Designing a minibinder against a MerR family regulator

A tyrosine on a loop is the most distinctive residue of this site, offering a binder both an aromatic ring and a hydroxyl. Nearby are prolines, alanines and leucines, a pair of lysines and an acidic loop. The target is a MerR family transcriptional regulator from Rhodobacterales, possibly just one domain of it, and the binder is an 85-residue miniprotein that meets it with two helices.

Target sequence: MNEIEIKQKIRFSTVAAAIDLTPKAFRNWLQRYELHLSSDYRTRGWTEFTVGDVAVLALTRELVSWGVGVEAANEFAYVVVMKKAKPLFHYRNTPAAALLQLFSGYVICLHAPDDAEGPRLILDPDLEGYCPGNFKSALWVNVHHVVNEAFARLASRTEDEATA

Starting binder: SEAAKEAERERLIRQARRKIDLEINTFLRNANFLLDAIETADEEKKEEYLDIILDVRDHTIENIEDVIEEYKEKLKEVDEAEDDD

In silico complex, binder last:
Amino acid sequence: MNEIEIKQKIRFSTVAAAIDLTPKAFRNWLQRYELHLSSDYRTRGWTEFTVGDVAVLALTRELVSWGVGVEAANEFAYVVVMKKAKPLFHYRNTPAAALLQLFSGYVICLHAPDDAEGPRLILDPDLEGYCPGNFKSALWVNVHHVVNEAFARLASRTEDEATA
Amino acid sequence: SEAAKEAERERLIRQARRKIDLEINTFLRNANFLLDAIETADEEKKEEYLDIILDVRDHTIENIEDVIEEYKEKLKEVDEAEDDD
Repeated sequence: MNEIEIKQKIRFSTVAAAIDLTPKAFRNWLQRYELHLSSDYRTRGWTEFTVGDVAVLALTRELVSWGVGVEAANEFAYVVVMKKAKPLFHYRNTPAAALLQLFSGYVICLHAPDDAEGPRLILDPDLEGYCPGNFKSALWVNVHHVVNEAFARLASRTEDEATA
Repeated sequence: SEAAKEAERERLIRQARRKIDLEINTFLRNANFLLDAIETADEEKKEEYLDIILDVRDHTIENIEDVIEEYKEKLKEVDEAEDDD
């Protein structure tokens, strides 16, 4: 973990493994959607993803696994991650683990099934401020845990690649 | 009605505290991680890690100020709500 730096370039297969998404599904995402990522994968190819992109995609993938559409999940995940990560992008030697420390909250997916626009995504909502009778269900996504698992997989894959 | 207003004020204060606690906790975790990492860092990295701590501190202060201003406004709205006159 502490050997991976935020500016490290990460190839497609490593990203897919880190976010626990099959290569086929990840390829479909990259081909079907205009994902908000820091890397310019649409013009520079699929070998230069960043650690920040892994964090964004990991949160996106978790939200999608609970029924959020890919574009909505990605837009929300991008804002959450980049809002927290802004102070770290300036530096040349930022360890990826420092980025991880900035995630401590929850995304809550509030389902109002009679809402044609789908579920609402809220970072660290005040549950007491929401009237419980207005929602049929709520899903909690632990942002730190999701990103931590992805970064652990990323570190494991990178070590294997370095020793091969 | 007065009881409802007081309950709402108490709720808003709990919300503000929770948001501020989250900001402080993320700052502390990041700062502690970087301070631990300094022990094995070369001089250039030590300088960068300390600078990151200061930038995250400034960002944390800005976020806390935003929470305070948000909740000052919400408390004012409770005081001015339909229960007047």

Nothing here has been assayed, so all structures and effects on binding are computed predictions.

At the start, binder helix 1 runs from the target's acidic loop (Asp124 to Glu128) past its Leu102 to its Pro95. Helix 2 surrounds that tyrosine, target Tyr91, and reaches target Lys83. Each round edits the best binder so far, which I call the reference.

Round 1 changes Tyr49 to Phe in helix 2. This variant is predicted to bind far less tightly than the reference. Tyr49 rests against target Pro95, and with Phe there the binder cannot be placed reliably on the target. Only a hydroxyl is removed, and the contacts don't explain why it matters so much. Tyr49 stays.

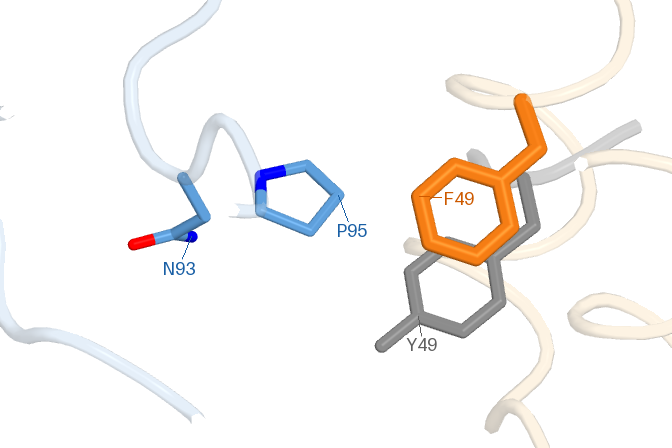
Tyr49 to Phe beside target Asn93 and Pro95, with the old side chain gray, the new one orange and the target's residues blue. Throughout, dashed lines are the polar contacts of just the one model drawn; the discussion ignores those that don't recur across predictions.

Round 2 combines Phe33 to Tyr in helix 1 with Asn63 to Arg in helix 2. The predicted verdict is strongly beneficial. Tyr33 covers the same target residues as Phe did: Pro95, Ala97, Ala98 and Gln101. Asn63 has no lasting partner, whereas Arg63 hydrogen bonds to the backbone of target Lys83 and lies against target Lys84, despite their like charges. Binder Arg18 also gains a salt bridge to target Glu128, and binder His59 a hydrogen bond to the target's Lys84 backbone. Arginine's reach may help, but neither edit is tested alone. Both enter the reference.

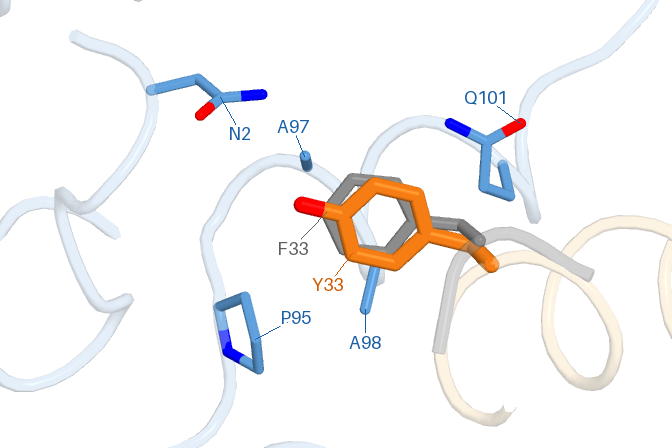
Phe33 to Tyr, with target Pro95, Ala97, Ala98 and Gln101.

Round 3 tries Arg14 to Ala in helix 1 and Ile52 to Thr in helix 2. The computed binding outlook is strongly negative. In the reference, Arg14 pairs with target Glu128, and Ile52 sits among target Leu88, Tyr91 and Thr94. The variant gives no trustworthy complex. Losing a salt bridge could be responsible, as could putting a smaller, polar residue on a largely nonpolar surface. Neither edit is kept.

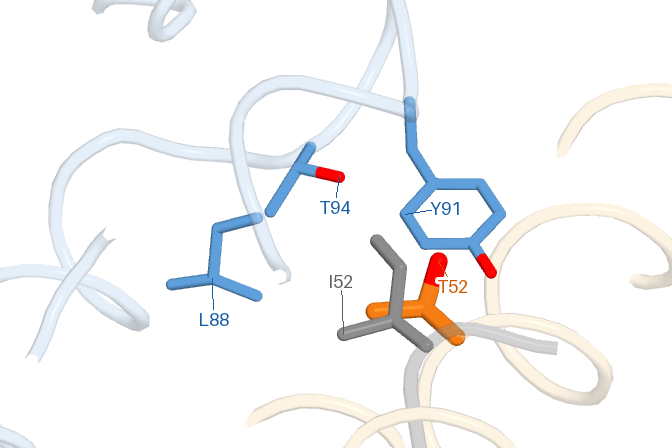
Ile52 to Thr, with target Leu88, Tyr91 and Thr94.

Round 4 pairs Asn30 to Lys in helix 1 with Arg63 to Ala. The predicted call is much worse. Asn30 lies against target Leu102 and Arg63 reaches the target's lysine pair, but the edited binder finds no convincing position. Lysine may be bringing charge to a surface poorly suited to it, and alanine cannot supply arginine's hydrogen bond. The two effects can't be separated, and the reference stands.

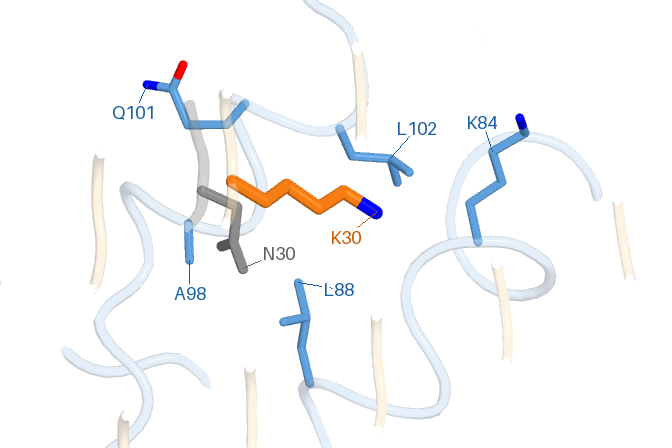
Asn30 to Lys, with target Lys84, Leu88, Ala98 and Leu102.

Round 5 changes Leu34 to Ala in helix 1. Binding is predicted to be severely impaired. Leu34 touches target Pro95 and Ala98, and with alanine the binder's placement becomes uncertain. This is a lone edit, so the loss belongs to this position. A methyl group is probably too little nonpolar bulk to support this end of the interface. Leu34 stays.

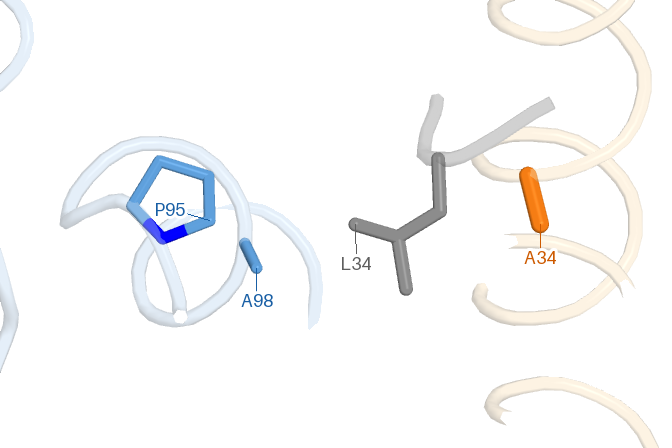
Leu34 to Ala, with target Pro95 and Ala98.

Round 6 changes Thr26 to Gln in helix 1. The variant is expected to bind more tightly than the reference. Both side chains hydrogen bond to target Lys84 and lean on it and on target Leu102, but glutamine also bonds to the backbone of target Ser104. Its longer reach seems to let it bridge two parts of the site. Binder Leu22 gains contact with target Gly105, and binder Val56 replaces Ile52 against target Leu88. Gln26 is carried forward.

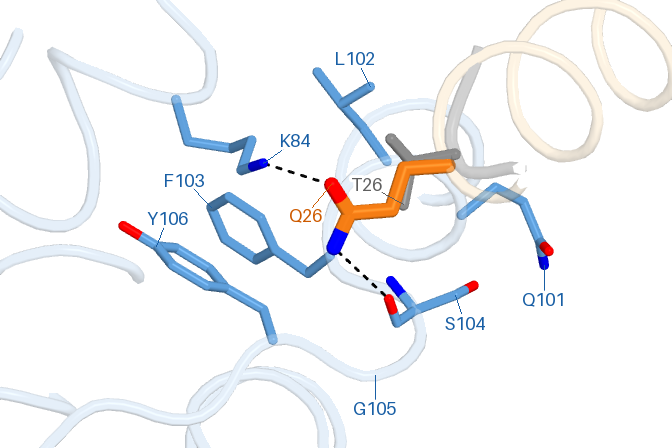
Thr26 to Gln, with target Lys84, Leu102 and Ser104.

Round 7 makes two helix 1 edits, Arg18 to Leu and Asn30 to Met. The modelled verdict is beneficial. Leu18 gives up the salt bridge to target Glu128 but still lies against it, while binder Gln15 gains hydrogen bonds to that glutamate and to the target's Leu127 backbone. Met30 keeps target Leu102 and adds target Ala98. A flexible nonpolar chain plausibly suits that patch, though the credit belongs to the pair. Both join the reference.

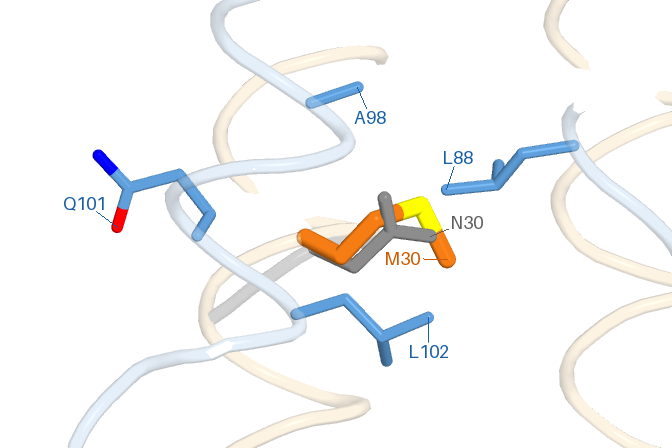
Asn30 to Met, with target Leu88, Ala98, Gln101 and Leu102.

Round 8 makes two helix 2 edits, Glu44 to Arg and Val56 to Ile. The predicted outlook for binding is likely neutral. Glu44 only grazes target Arg92, and Arg44 puts a like charge near it. Ile56 keeps valine's contacts with target Leu88 and Leu102 and adds target Pro87. Extra packing might offset some repulsion, or both might be unimportant. The reference is unchanged.

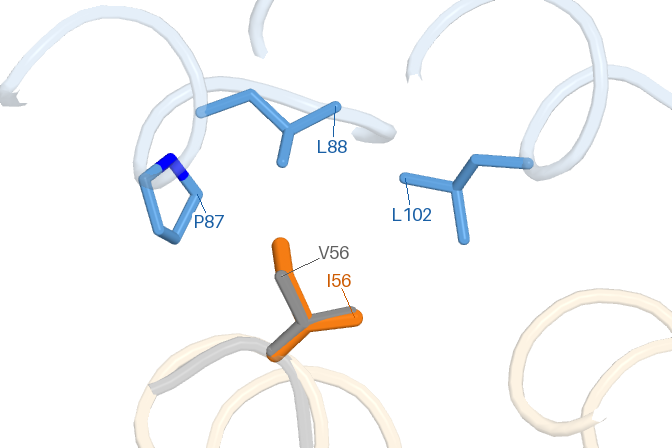
Val56 to Ile, with target Pro87, Leu88 and Leu102.

Round 9 changes Arg29 to Lys in helix 1. The computed call is no real difference. Arg29 rests on target Gln101, while lysine just brushes target Gln101 and Ser104, and binder Gln26 settles against that serine. Arginine's particular head group appears dispensable here, but with no gain the edit is left out.

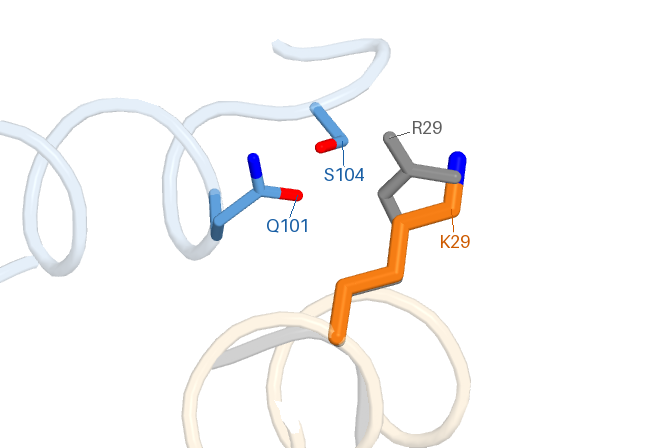
Arg29 to Lys, with target Gln101 and Ser104.

Round 10 tries Arg11 to Ser and Lys19 to Pro, both in helix 1. Binding is modelled as impaired. Arg11 forms a salt bridge with target Asp126 and touches target Tyr130. Lys19 bonds to the backbone of target Asp124 and lies along target Leu127. Neither replacement holds a contact, and the binder's Arg14 and Gln15 also lose links to the acidic loop. Proline lacks the backbone NH that a helix uses, so distortion may add to the loss of two positive charges. Both edits are dropped.

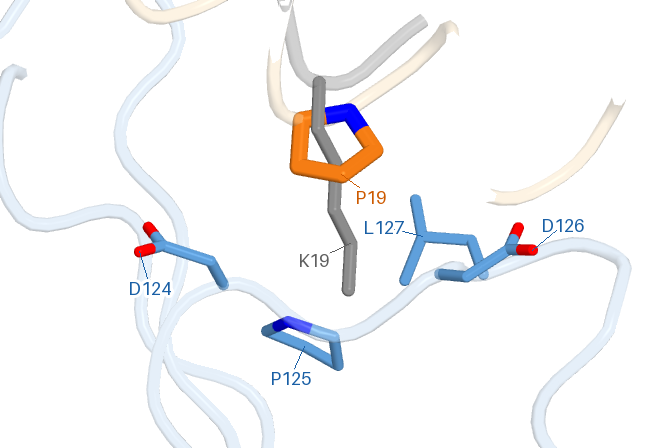
Lys19 to Pro, with target Asp124, Pro125, Asp126 and Leu127.

Round 11 combines Glu23 to Asn in helix 1 with Arg63 to Gln. This variant is predicted to bind about as well as the reference. At position 23, a salt bridge to target Lys84 becomes a hydrogen bond. Gln63 keeps the bond to the target's Lys83 backbone and adds one to its Lys84. Binder Asp66 gains a salt bridge to target Lys83, while binder His59 loses its bond to the target's Lys84 backbone. It looks like an even trade, and the reference stays.

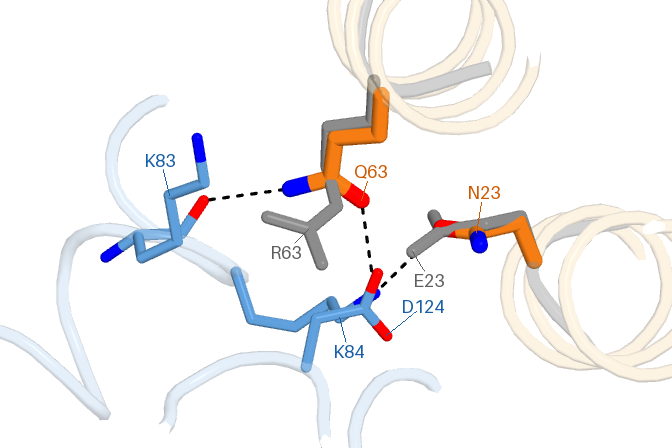
Arg63 to Gln and Glu23 to Asn, with target Lys83, Lys84 and Asp124.

Round 12 changes Arg14 to Lys. The predicted verdict is inconsequential. Lysine keeps the salt bridge to target Glu128, though not arginine's packing against it. Binder Gln15 loses hydrogen bonds to the acidic loop, while binder Tyr71 gains one to target Asp126. Either positive side chain seems adequate, and Arg14 is retained.

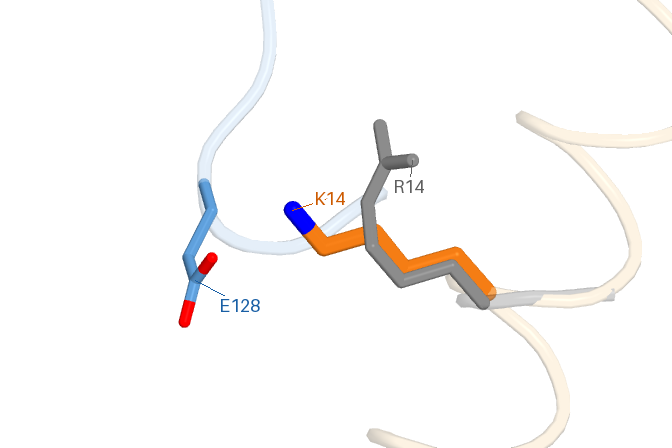
Arg14 to Lys, with target Glu128.

Round 13 pairs Met30 to Thr with Arg63 to Glu. The modelled binding outlook is likely neutral. Thr30 exchanges methionine's nonpolar contacts for a hydrogen bond to the backbone of target Leu102, and binder Val56 loses touch with target Leu88 and Leu102. Glu63 forms a salt bridge with target Lys83 in place of arginine's backbone bond. New polar contacts may compensate for the lost packing. Neither edit is adopted.

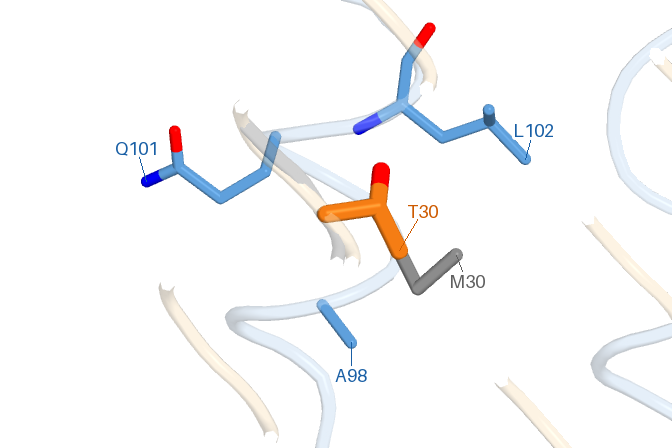
Met30 to Thr, with target Ala98, Gln101 and Leu102.

Round 14 tries Gln26 to Glu and Ile52 to Gln. The predicted call is much worse. The local contacts don't explain it: Glu26 loses the bond to the target's Ser104 backbone but forms a salt bridge with its Lys84, and Gln52 keeps target Tyr91 while bonding to target Thr94 and the Asn93 backbone. Burying polar groups may cost more than these bonds repay. Farther off, binder Arg11 loses target Asp126 and Tyr130. The reference stands.

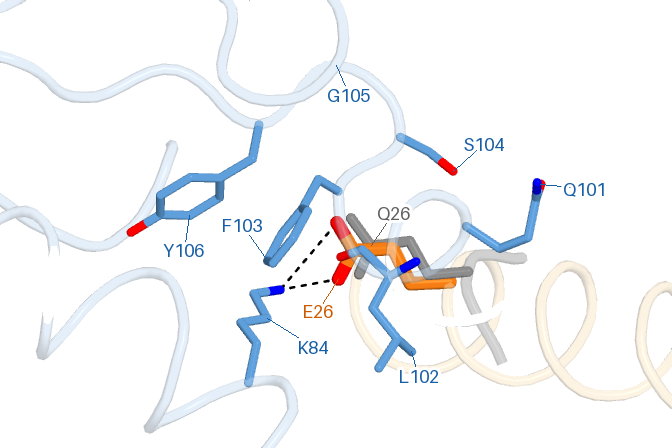
Gln26 to Glu, with target Lys84, Leu102 and Ser104.

Round 15 combines Glu23 to Ala with Arg63 to Gln. Binding is expected to be preserved. Alanine gives up the salt bridge to target Lys84 and finds no other partner, while Gln63 still bonds to the target's Lys83 backbone. That salt bridge therefore seems optional, at least alongside Gln63. The edits are not carried forward.

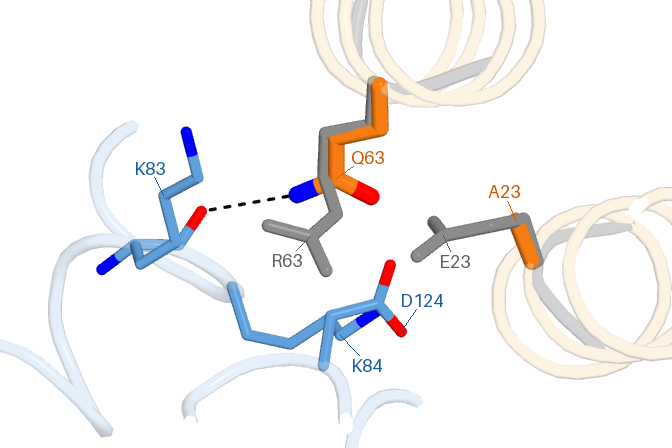
Arg63 to Gln and Glu23 to Ala, with target Lys83, Lys84 and Asp124.

Round 16 pairs Arg14 to Met with Glu48 to Phe, the latter in helix 2. The variant is predicted to bind less tightly than the reference. Met14 loses arginine's hold on target Glu128. Glu48 lies against target Tyr91 and hydrogen bonds to the target's Asn93 side chain and its Arg92 and Asn93 backbone, whereas Phe48 merely rests on that asparagine. Both edits remove polar interactions, so either could explain the decline. Neither is kept.

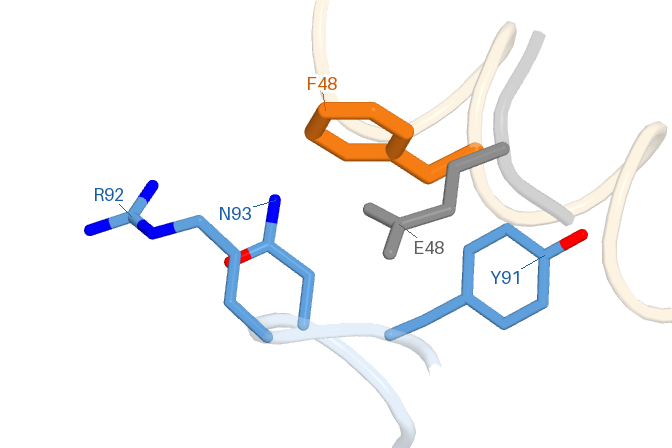
Glu48 to Phe, with target Tyr91, Arg92 and Asn93.

Round 17 tries Gln15 to Glu in helix 1 and Arg63 to Tyr. The computed verdict is detrimental. Gln15 bonds to target Asp126, Glu128 and the Leu127 backbone, but Glu15 hardly reaches the loop, and binder Arg11 loses its salt bridge there. Tyr63 makes no lasting contact. Replacing a hydrogen bond donor with a negative charge probably repels the acidic loop, though the tyrosine may share the blame. Both are dropped.

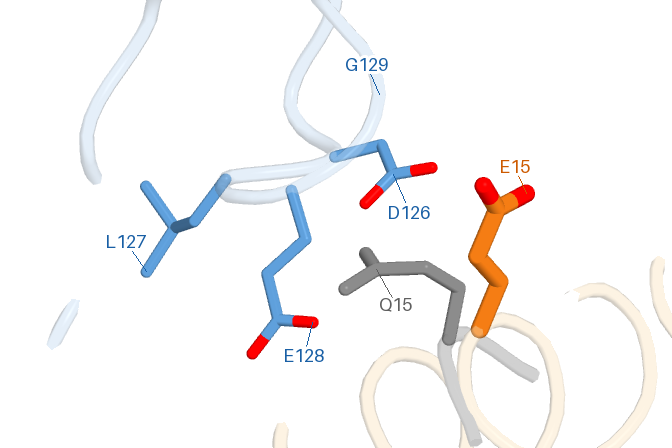
Gln15 to Glu, with target Asp126, Leu127, Glu128 and Gly129.

Round 18 combines Leu34 to Val with Glu48 to Asp. The modelled call is no real difference. Val34 loses target Pro95 and only skims target Ala98. Asp48 keeps its contacts with target Tyr91 and Asn93, including the hydrogen bonds to the latter, but misses the target's Arg92 backbone. Direct contact doesn't explain why valine is tolerated when alanine is not; perhaps its bulk supports neighbouring binder side chains. The reference is unchanged.

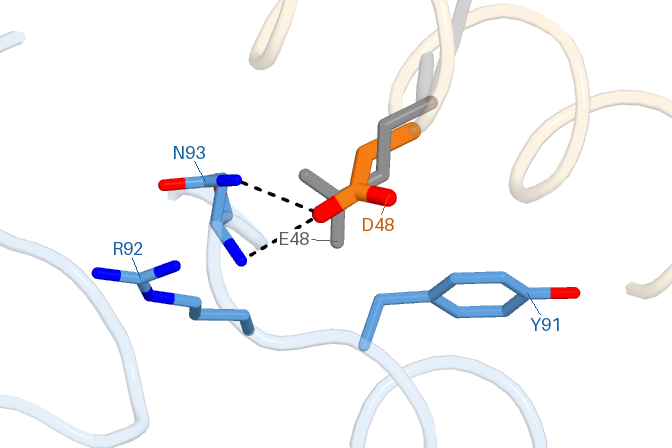
Glu48 to Asp, with target Tyr91, Arg92 and Asn93.

The best design overall is the one from round 7, carrying Arg18 to Leu, Thr26 to Gln, Asn30 to Met, Phe33 to Tyr and Asn63 to Arg. It is predicted to bind far better than the start, with a confidently modelled interface.

Final binder: SEAAKEAERERLIRQARLKIDLEINQFLRMANYLLDAIETADEEKKEEYLDIILDVRDHTIERIEDVIEEYKEKLKEVDEAEDDD

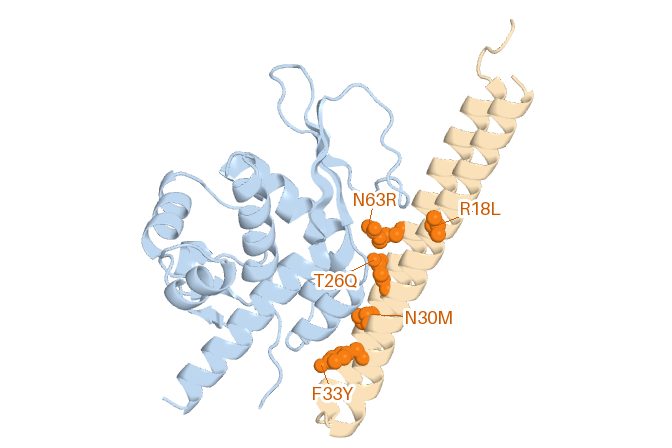
The whole final complex, with the target pale blue, the binder pale orange and the side chains that differ from the start as orange spheres.

For this target, the predictions favor a nonpolar centre with well-matched polar edges. Binder Met30, Tyr33, Leu34, Tyr49, Ile52 and Val56 cover the target from Leu88 to Leu102. Keep tyrosine at 49 and something larger than alanine at 34, the clearest lessons from lone edits along with glutamine at 26, which links target Lys84 and Ser104. Position 52 is probably best left hydrophobic, although both polar replacements come paired with other edits.

Facing the target's acidic loop, the predictions favor positive side chains at binder positions 11, 14 and 19 and a neutral amide at 15. Beside target Tyr91 and Asn93, they favor a carboxylate at binder position 48. Binder positions 23, 29 and 63 look more forgiving, with Arg, Gln and Glu all accommodated at 63. On the less certain evidence of paired edits, avoid proline within helix 1, acids at 15 or 26, lysine at 30, and nonpolar replacements at 14 or 48.